Designing a minibinder for a bacterial GNAT acetyltransferase

The target is a bacterial protein containing a GNAT acetyltransferase domain.

Target sequence: MGRLIPPEPLSPAHCVGNFDCGITSLNLWIRHQALKNEASGASRTFVVCQENEVVAYYALATGSIIRQKAPGKIRRAMPDPIPVMVLGRLAVALGTQGGGLGGGLLKDAILRTYNVSLQVGVRALLAHALSEDAKAFYLRHGFIESPIEPMTLMLNLQEVQNTLEKNIHG

The starting design is a helical minibinder of 70 residues: MKKIKDYLSVYNNDDNKIDFLLSYYEVNKKKMSKEFIKEVIEEIIKLLSKELDEEIAKDLYKKYKEKLKE

Predicted starting complex, target first:
């Protein structure tokens, strides 16, 4: 299986004004907040473009969780709080939904976070699922739910090698 | 009932907290109790009040202050 075209870092040259994923707050973020957060270093946003128009994006930032929120495999041998990467946003334009782009975006975020974890202390990639459909999406990609917060999902970065191998087809 | 502030503890900056709350409200408001909606809106307003020197934050602050009166 070939790789999907990887997302690229957001820049001022990308066209974001028409982006519409169906969630107003996520539309506003890419239009108004994303470049500010890039400049300050508070978040990193990665975009997929079609003819320089953004059609999907995700954003990463550091975070932490208390040990009680983490599954045992993630909590074991870790300090309190546990260092994580937060997938704060993942959005796909309405016109491009249903083509697998969301899964490709998530796989790119997983790979990027894994590579960061080789250089700095990050135990897991964390997402808050806003709906049951979003939760099912994360579960299909190897995320596991917090034992005390069912809509908080975490991917153990120690197991990313396994996840990548399961998704490779000759 | 679970407090919305418990979800916010993972985020290390207010922009991510605000975005989570706005998205959460937009996606889930029809399934939320009136009491929980008030909690979420109050937290949105609290965080936005720290950013009123920005036009988008002013606009959202006004919007959510009006929603709280509903």
């Amino acid at each position: 299986m070939g790789r999907l075209i990887p997302p690229e870092p957001l820049s001022p040259a990308h066209c974001v004004g028409n982006f519409d994923c169906g969630i107003t707050s996520l539309n506003l973020w890419i239009r108004h907040q994303a470049l500010k957060n890039e400049a300050s270093g508070a978040s990193r946003t990665f975009v997929v473009c079609q003819e320089n128009e953004v059609v999907a994006y995700y954003a990463l930032a550091t975070g932490s969780i208390i040990r009680q929120k983490a599954p045992g495999k993630i909590r074991r041998a870790m300090p309190d709080p546990i260092p994580v990467m937060v997938l704060g946003r993942l959005a796909v334009a309405l016109g491009t939904q249903g083509g697998g782009l969301g899964g490709g975006l998530l796989k790119d975020a997983i790979l990027r976070t894994y590579n960061v974890s080789l250089q700095v202390g990050v135990r897991a990639l964390l997402a808050h699922a806003l709906s049951e459909d979003a939760k099912a999406f994360y579960l299909r990609h190897g995320f596991i739910e917090s034992p005390i917060e069912p809509m908080t999902l975490m991917l153990n970065l120690q197991e990313v090698q396994n996840t990548l191998e399961k998704n490779i087809h000759g | 009932m679970k407090k919305i502030k418990d979800y916010l503890s993972v985020y290390n900056n207010d922009d991510n907290k605000i975005d989570f709350l706005l998205s959460y409200y937009e996606v889930n408001k029809k399934k939320m109790s009136k009491e929980f909606i008030k909690e979420v809106i109050e937290e949105i307003i609290k965080l936005l009040s720290k950013e009123l020197d920005e036009e988008i934050a002013k606009d959202l602050y006004k919007k959510y202050k009006e929603k709280l009166k509903e």

The site spans a helical stretch of the target around W29 and K36, strands bearing T62, S64, R89 and H128, and loops bearing I23 and L130. All structures and binding outcomes here are computed rather than measured. Each round edits the running best, initially the starting design, and is judged against it.

Problem 1. Is Y7L/S23Q likely to make the binder stickier toward the target?

Solution. No, binding is likely about unchanged. In the binder's first helix, L7 lies against target H128 as tyrosine did, and also touches target E149. In the second helix, Q23 trades serine's hydrogen bonds with target S25 for one to the target G88 backbone, and packs against target L26 and L130. Binder D15 loses its salt bridge to target K36, so gains and losses may cancel. Neither edit is kept.

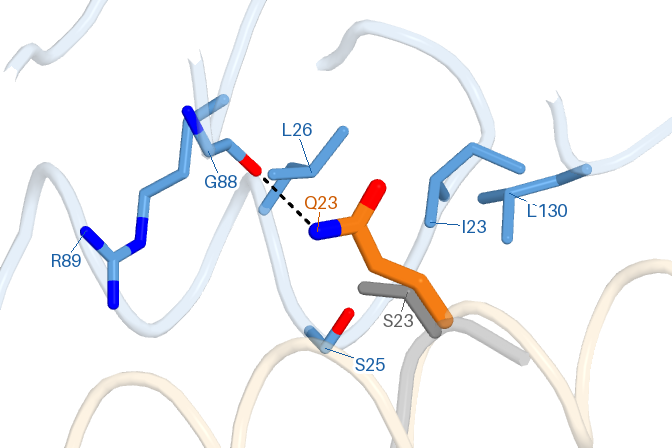
S23Q near target S25, L26, G88 and L130, with the old side chain gray, the new one orange and target residues blue. Each close-up shows one of several predicted models, with close polar atoms joined by dashes; the text follows the consensus of the predictions, so the two can differ.

Problem 2. Determine whether predicted binding rises after I56Y/A57F.

Solution. Yes, it rises. In the binder's fourth helix, I56 only grazes the target and A57 makes no lasting contact. Y56 now packs against target L28, H32 and Q33, and F57 against target Q33. The larger rings plausibly fill space beside the target helix. The pair is carried forward.

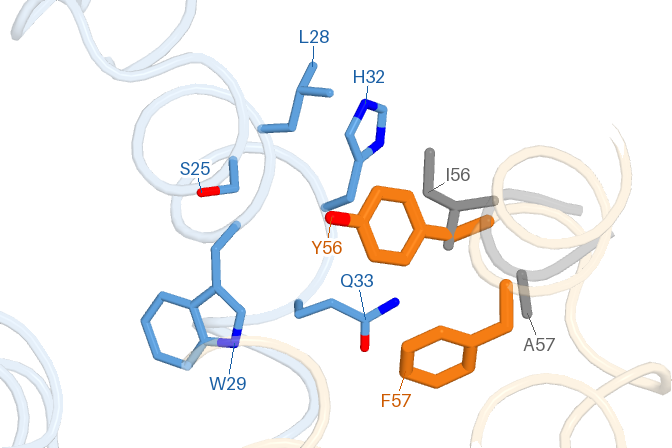
I56Y/A57F beside target L28, H32 and Q33.

Problem 3. Consider D19N/S23G. Does it raise, lower or preserve predicted binding?

Solution. It roughly preserves it. In the second helix, neutral N19 replaces the salt bridge to target R89 with hydrogen bonds to that arginine and the target G88 backbone. G23 gives up the hydrogen bond to target S25. Neither original interaction appears essential, and the running best stands.

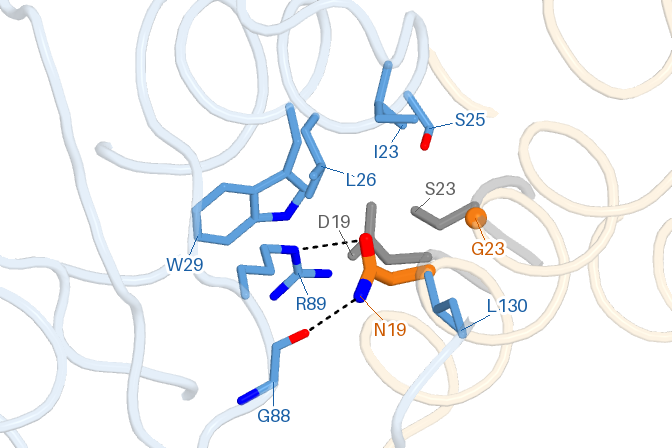
D19N/S23G near target S25, G88 and R89.

Problem 4. Is Y7H/Y11H/D15E/L22R a predicted upgrade over the running best?

Solution. No, it is a large predicted downgrade. Beforehand, binder Y7 and Y11 both lie against target H128, D15 hydrogen-bonds to target W29 and N37, and L22 touches target S25. The variant cannot be placed reliably on the target, so its contacts cannot identify the harmful edit. All are discarded.

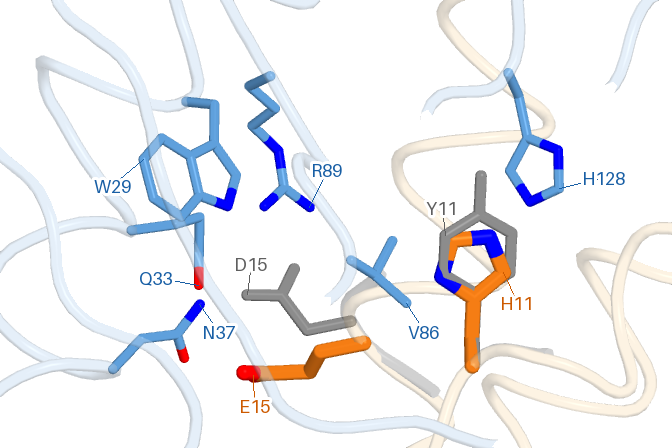
D15E and Y11H with target W29, N37, V86 and H128.

Problem 5. Is predicted binding preserved in the S23W/E26F variant?

Solution. No, it is greatly reduced, and no trustworthy bound arrangement emerges. In the running best, binder S23 hydrogen-bonds to target S25, and E26 to the backbone of target T24 and S25. Phenylalanine cannot replace the carboxylate as an acceptor, and two bulky rings may crowd this spot. Both edits are dropped.

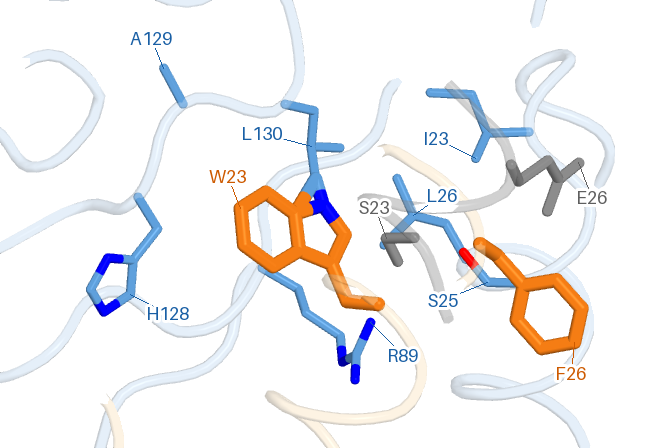
S23W/E26F near target I23, S25 and L26.

Problem 6. Is Y11W/N12F likely to make the binder stickier?

Solution. No, it is likely far less sticky. These positions lie in the loop after the binder's first helix. W11 still touches target V86 but loses tyrosine's packing and hydrogen bond with target H128. F12 covers target T62, G63 and S64 but forfeits asparagine's hydrogen bonds to target T62. Greasy bulk seems a poor substitute for well-placed polar groups here, and the pair is dropped.

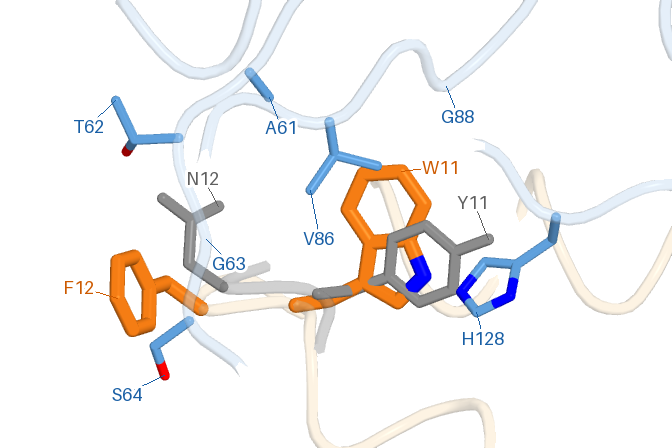
Y11W/N12F with target T62, S64, V86 and H128.

Problem 7. Determine whether predicted binding rises after D15W/Y56I.

Solution. No, it falls steeply, leaving no dependable model of the complex. The edits remove the aspartate that hydrogen-bonds to target W29 and N37 and the tyrosine lying along target L28, H32 and Q33. Since the starting design docks with I56, an oversized W15 is the likelier cause of the lost placement. Neither is kept.

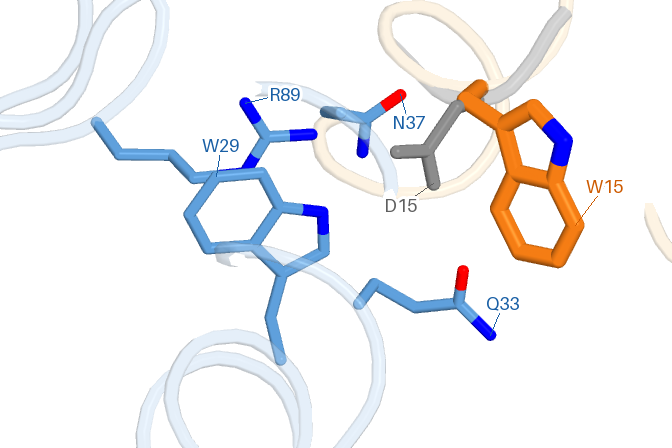
D15W near target W29 and N37, with the variant laid onto the earlier design's pose.

Problem 8. Consider D15A/D19A. Does it raise, lower or preserve predicted binding?

Solution. It raises it. A15 gives up the hydrogen bonds to target W29 and N37, while A19 stays against target R89 without a salt bridge. Binder N13 and N16 gain hydrogen bonds to the target A42 backbone. The contacts do not fully explain the gain, though alanine favors helices and is easier to bury than aspartate. Both edits are carried forward.

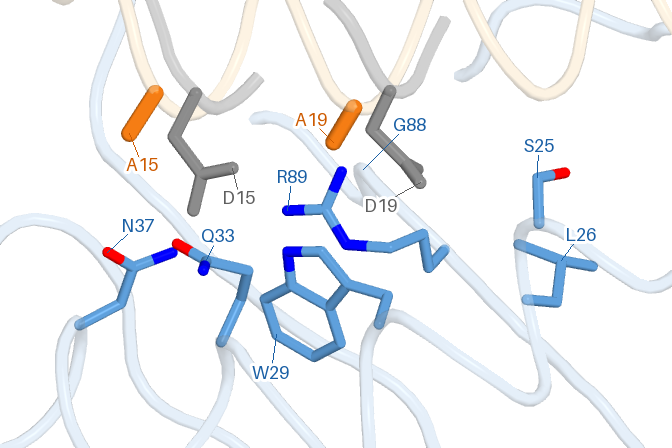
D15A/D19A facing target W29, N37 and R89.

Problem 9. Is N16E/S23Q a predicted upgrade?

Solution. No, it is a predicted sideways move. In the second helix, E16 exchanges hydrogen bonds to target A42 and R89 for a salt bridge with that arginine and contact with target A61. Q23 settles against target L26 and L130, which serine only brushes, while binder Y56 loses target L28. These exchanges may balance, and the running best stays.

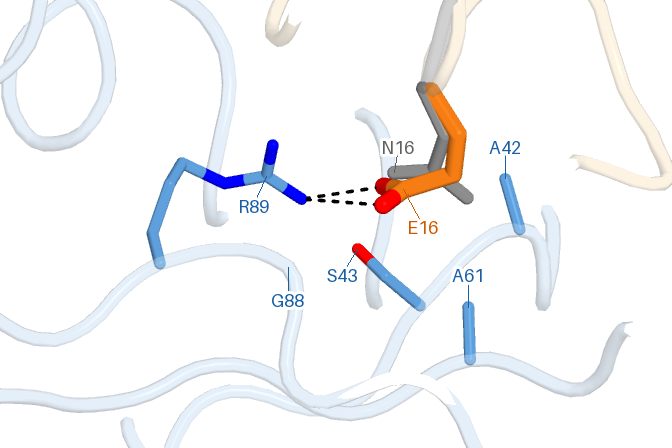
N16E beside target A42, A61 and R89.

Problem 10. Is predicted binding preserved in the D6K/S23Q variant?

Solution. Yes, essentially. In the first helix, K6 keeps the backbone hydrogen bond to target K69, which may be why reversing the charge matters little. Q23 again packs against target L26 and L130 without evident benefit. Neither edit is adopted.

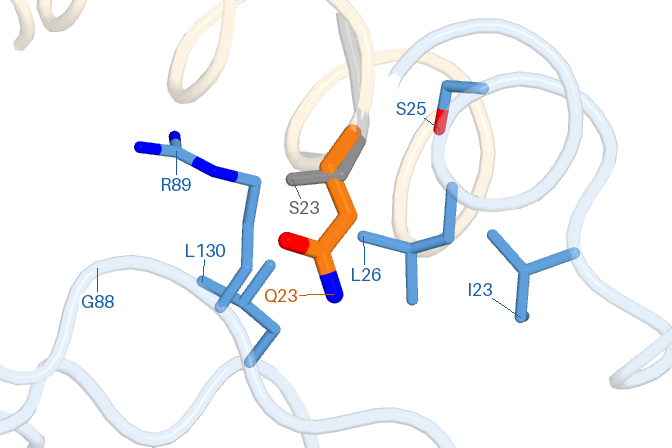
S23Q beside target L26 and L130.

Problem 11. Is Y7M/V27W likely to make the binder stickier?

Solution. No, it is likely less sticky. M7 barely reaches target H128 and E149, where tyrosine packs. Late in the second helix, W27 keeps valine's contacts with target I23 and L130, reaches target S131 and hydrogen-bonds to the target L130 backbone. However, binder F20 loses target L130, and binder A19 loses target R89. The new contacts apparently fail to repay these losses, and the pair is dropped.

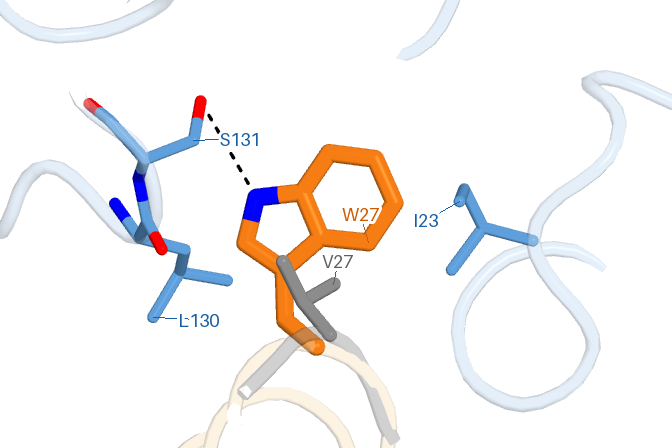
V27W with target I23, L130 and S131.

Problem 12. Determine whether predicted binding rises after A19L/S23A.

Solution. No, it falls. L19 reaches beyond target R89 to target L26 and W29, and A23 makes a backbone hydrogen bond to target S25, but binder N16 loses its bond to target A42. Since position 23 tolerates glycine and glutamine in other variants, the suspect is leucine, whose bulk may shift the helix. The running best stands.

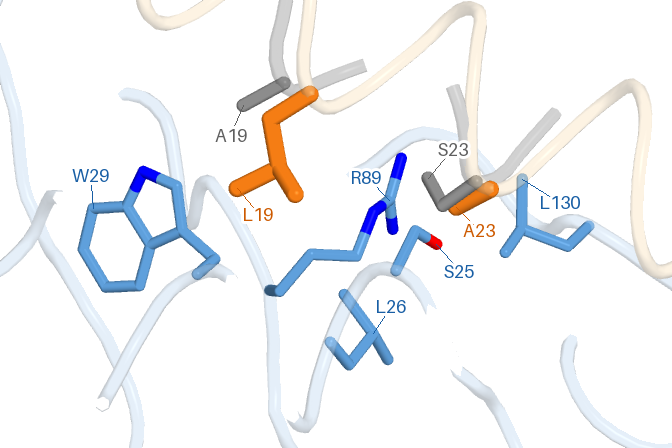
A19L/S23A near target S25, L26, W29 and R89.

Problem 13. Consider Y7W/A15V. Does it raise, lower or preserve predicted binding?

Solution. It lowers it. V15 gains contact with target W29, but W7, despite its size, only skims target H128 and E149. Binder A19 also comes away from target R89. Poorer fit at position 7 is a plausible cause, and neither edit is kept.

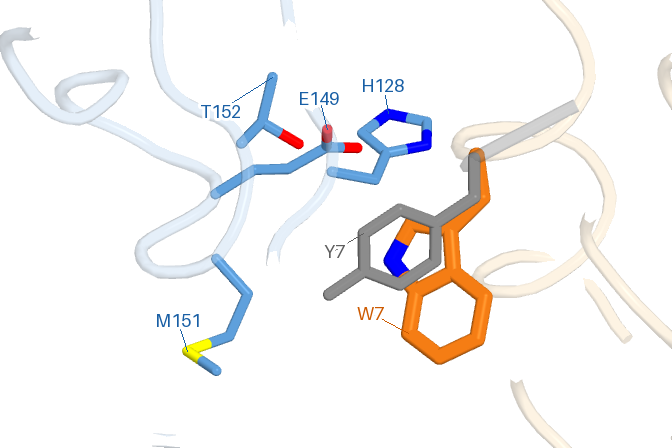
Y7W near target H128 and E149.

Problem 14. Is A15V/E26D a predicted upgrade?

Solution. No, it is predicted to be about level. V15 meets target W29, as do binder I18, A19 and L22. The shorter D26 still hydrogen-bonds to target S25 but loses target I23 and T24. The running best stays, although valine's apparent tolerance here points further toward Y7W in the previous round.

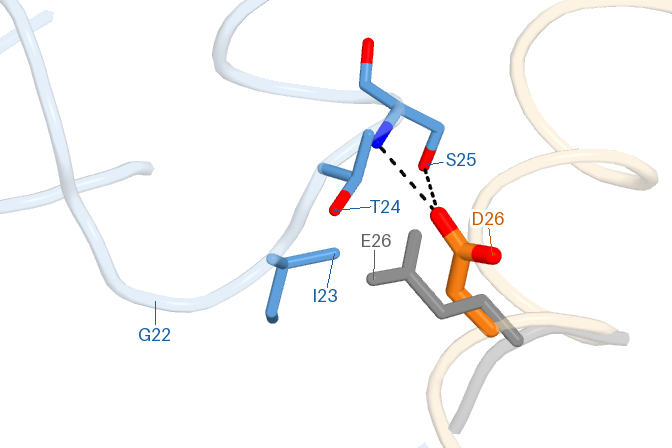
E26D beside target I23, T24 and S25.

Problem 15. Is predicted binding preserved in the Y11A/F20Y variant?

Solution. No, it is sharply reduced. A11 loses tyrosine's hold on target V86 and H128, and Y20 loses phenylalanine's hold on target H128 and L130. The backbone pairing of binder V10 with target S64 also disappears. Removing one ring and adding a hydroxyl to the other probably unsettles the packing around target H128, though their shares cannot be separated. Both edits are dropped.

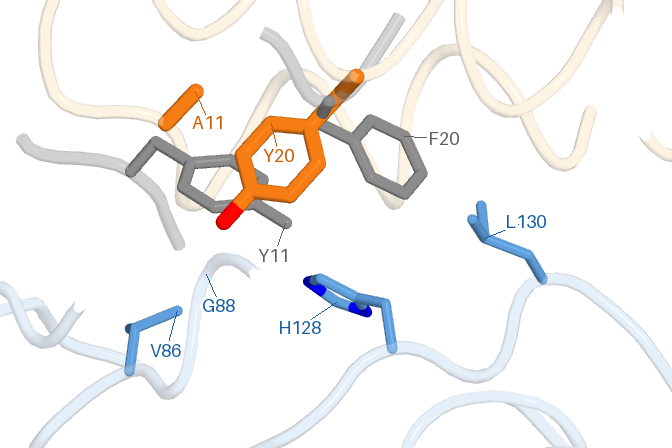
Y11A/F20Y with target V86, H128 and L130.

Problem 16. Is D6R/A15D/N16E/E54D likely to make the binder stickier?

Solution. Yes, it is likely stickier. R6 keeps the backbone bond to target K69. The restored D15 packs against target W29 and hydrogen-bonds to target N37. E16 lets go of target A42 but forms a salt bridge with target R89, hydrogen-bonds to target S43 and touches target A61. In the loop before the fourth helix, D54 retains glutamate's hydrogen bond to target Q33 and salt bridge to target K36.

Binder I18, A19 and L22 also close onto target W29. Both that packing and N16E have appeared without a net gain, so the benefit may depend on the combination. All four edits are carried forward.

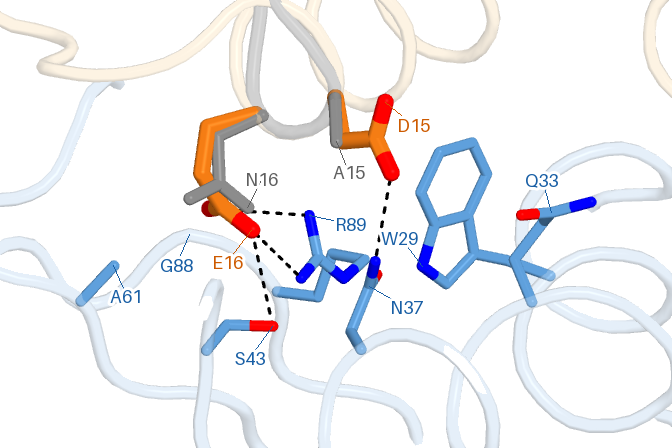
A15D and N16E with target W29, N37, S43 and R89.

Problem 17. Determine whether predicted binding rises after F20M/D54P.

Solution. No, it falls a long way. M20 keeps target H128 but loses target L130, while P54 cannot make aspartate's bonds to target Q33 and K36. Binder D15 also parts from target W29 and N37. Weakening two separate anchors may explain the size of the drop, and neither edit is kept.

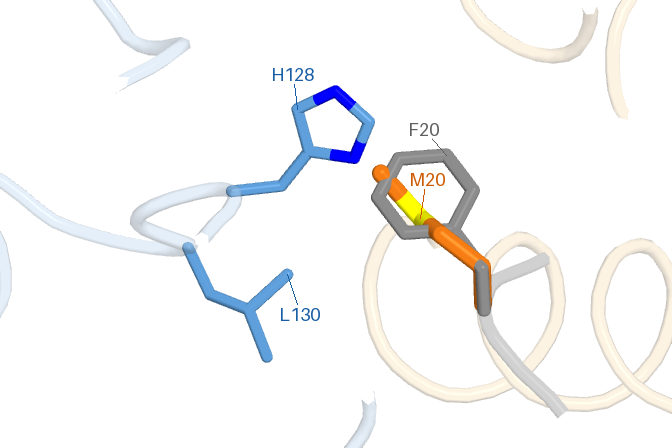
F20M beside target H128 and L130.

Problem 18. Consider Y7S/F57V. Does it raise, lower or preserve predicted binding?

Solution. It lowers it. S7 scarcely reaches target H128 and E149, and V57 gives up phenylalanine's packing against target W29 and Q33. Binder D15 and E16 lose their hydrogen bonds to target N37 and S43. Both replacements seem too small to span the gap, and the running best stays.

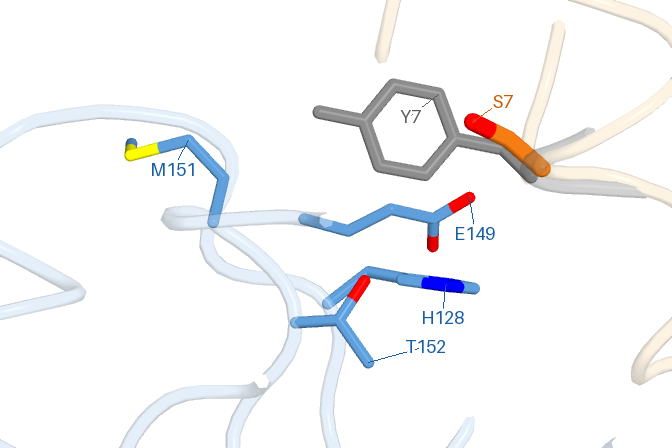
Y7S near target H128 and E149.

Problem 19. Is V27E/D54S a predicted upgrade?

Solution. No, it is a predicted downgrade. E27 still touches target I23 and L130 but puts a charge against these nonpolar side chains. S54 loses the salt bridge to target K36 and the hydrogen bond to target Q33, and the bonds to target N37 and S43 vanish again. Either edit could be responsible, and both are dropped.

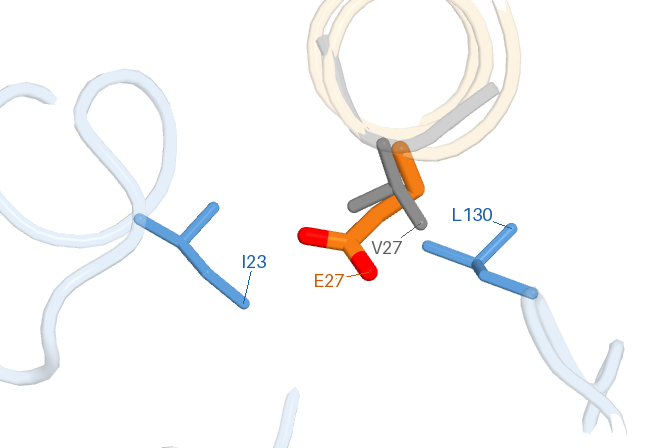
V27E against target I23 and L130.

The overall best is the design from round 16, predicted to bind far better than the start. It carries D6R/N16E/D19A/E54D/I56Y/A57F, with position 15 back at its original aspartate.

Final sequence: MKKIKRYLSVYNNDDEKIAFLLSYYEVNKKKMSKEFIKEVIEEIIKLLSKELDDEYFKDLYKKYKEKLKE

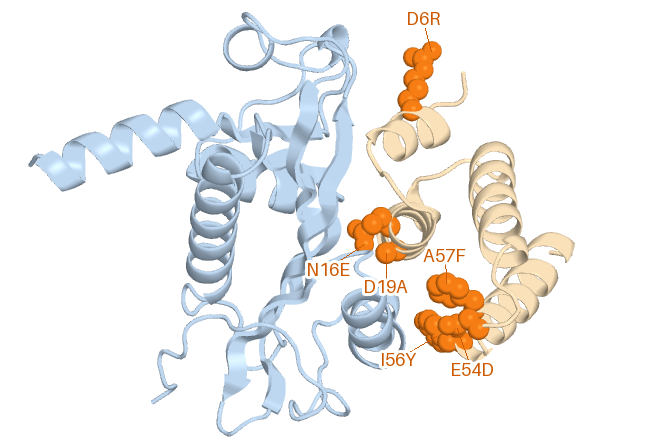
The final complex, with the target pale blue, the binder pale orange and side chains that differ from the start as orange spheres.

Because every round combines edits, preferences at single positions are inferences. Around target H128 and L130, the predictions favor binder Y11 and F20, supported by tyrosine or perhaps leucine at 7 and a compact nonpolar residue at 27. Along the target strand, they favor binder V10 pairing with target S64 and binder N12 hydrogen-bonding to target T62. Against the target helix, they favor aromatic rings at binder 56 and 57 and an acid at 54 facing target K36.

In the binder's second helix, the predictions favor alanine at 19 with glutamate at 16 reaching target R89, a small residue such as aspartate or alanine at 15, and an acid at 26 to meet the target S25 backbone. Binder positions 6 and 23 allow more variety. They disfavor variants that put large side chains at binder 12, 15, 19, 23 or 26 in the tested combinations, replace Y11 or F20, or remove the acid at 54, and added bulk seems unhelpful wherever it costs established packing or hydrogen bonds.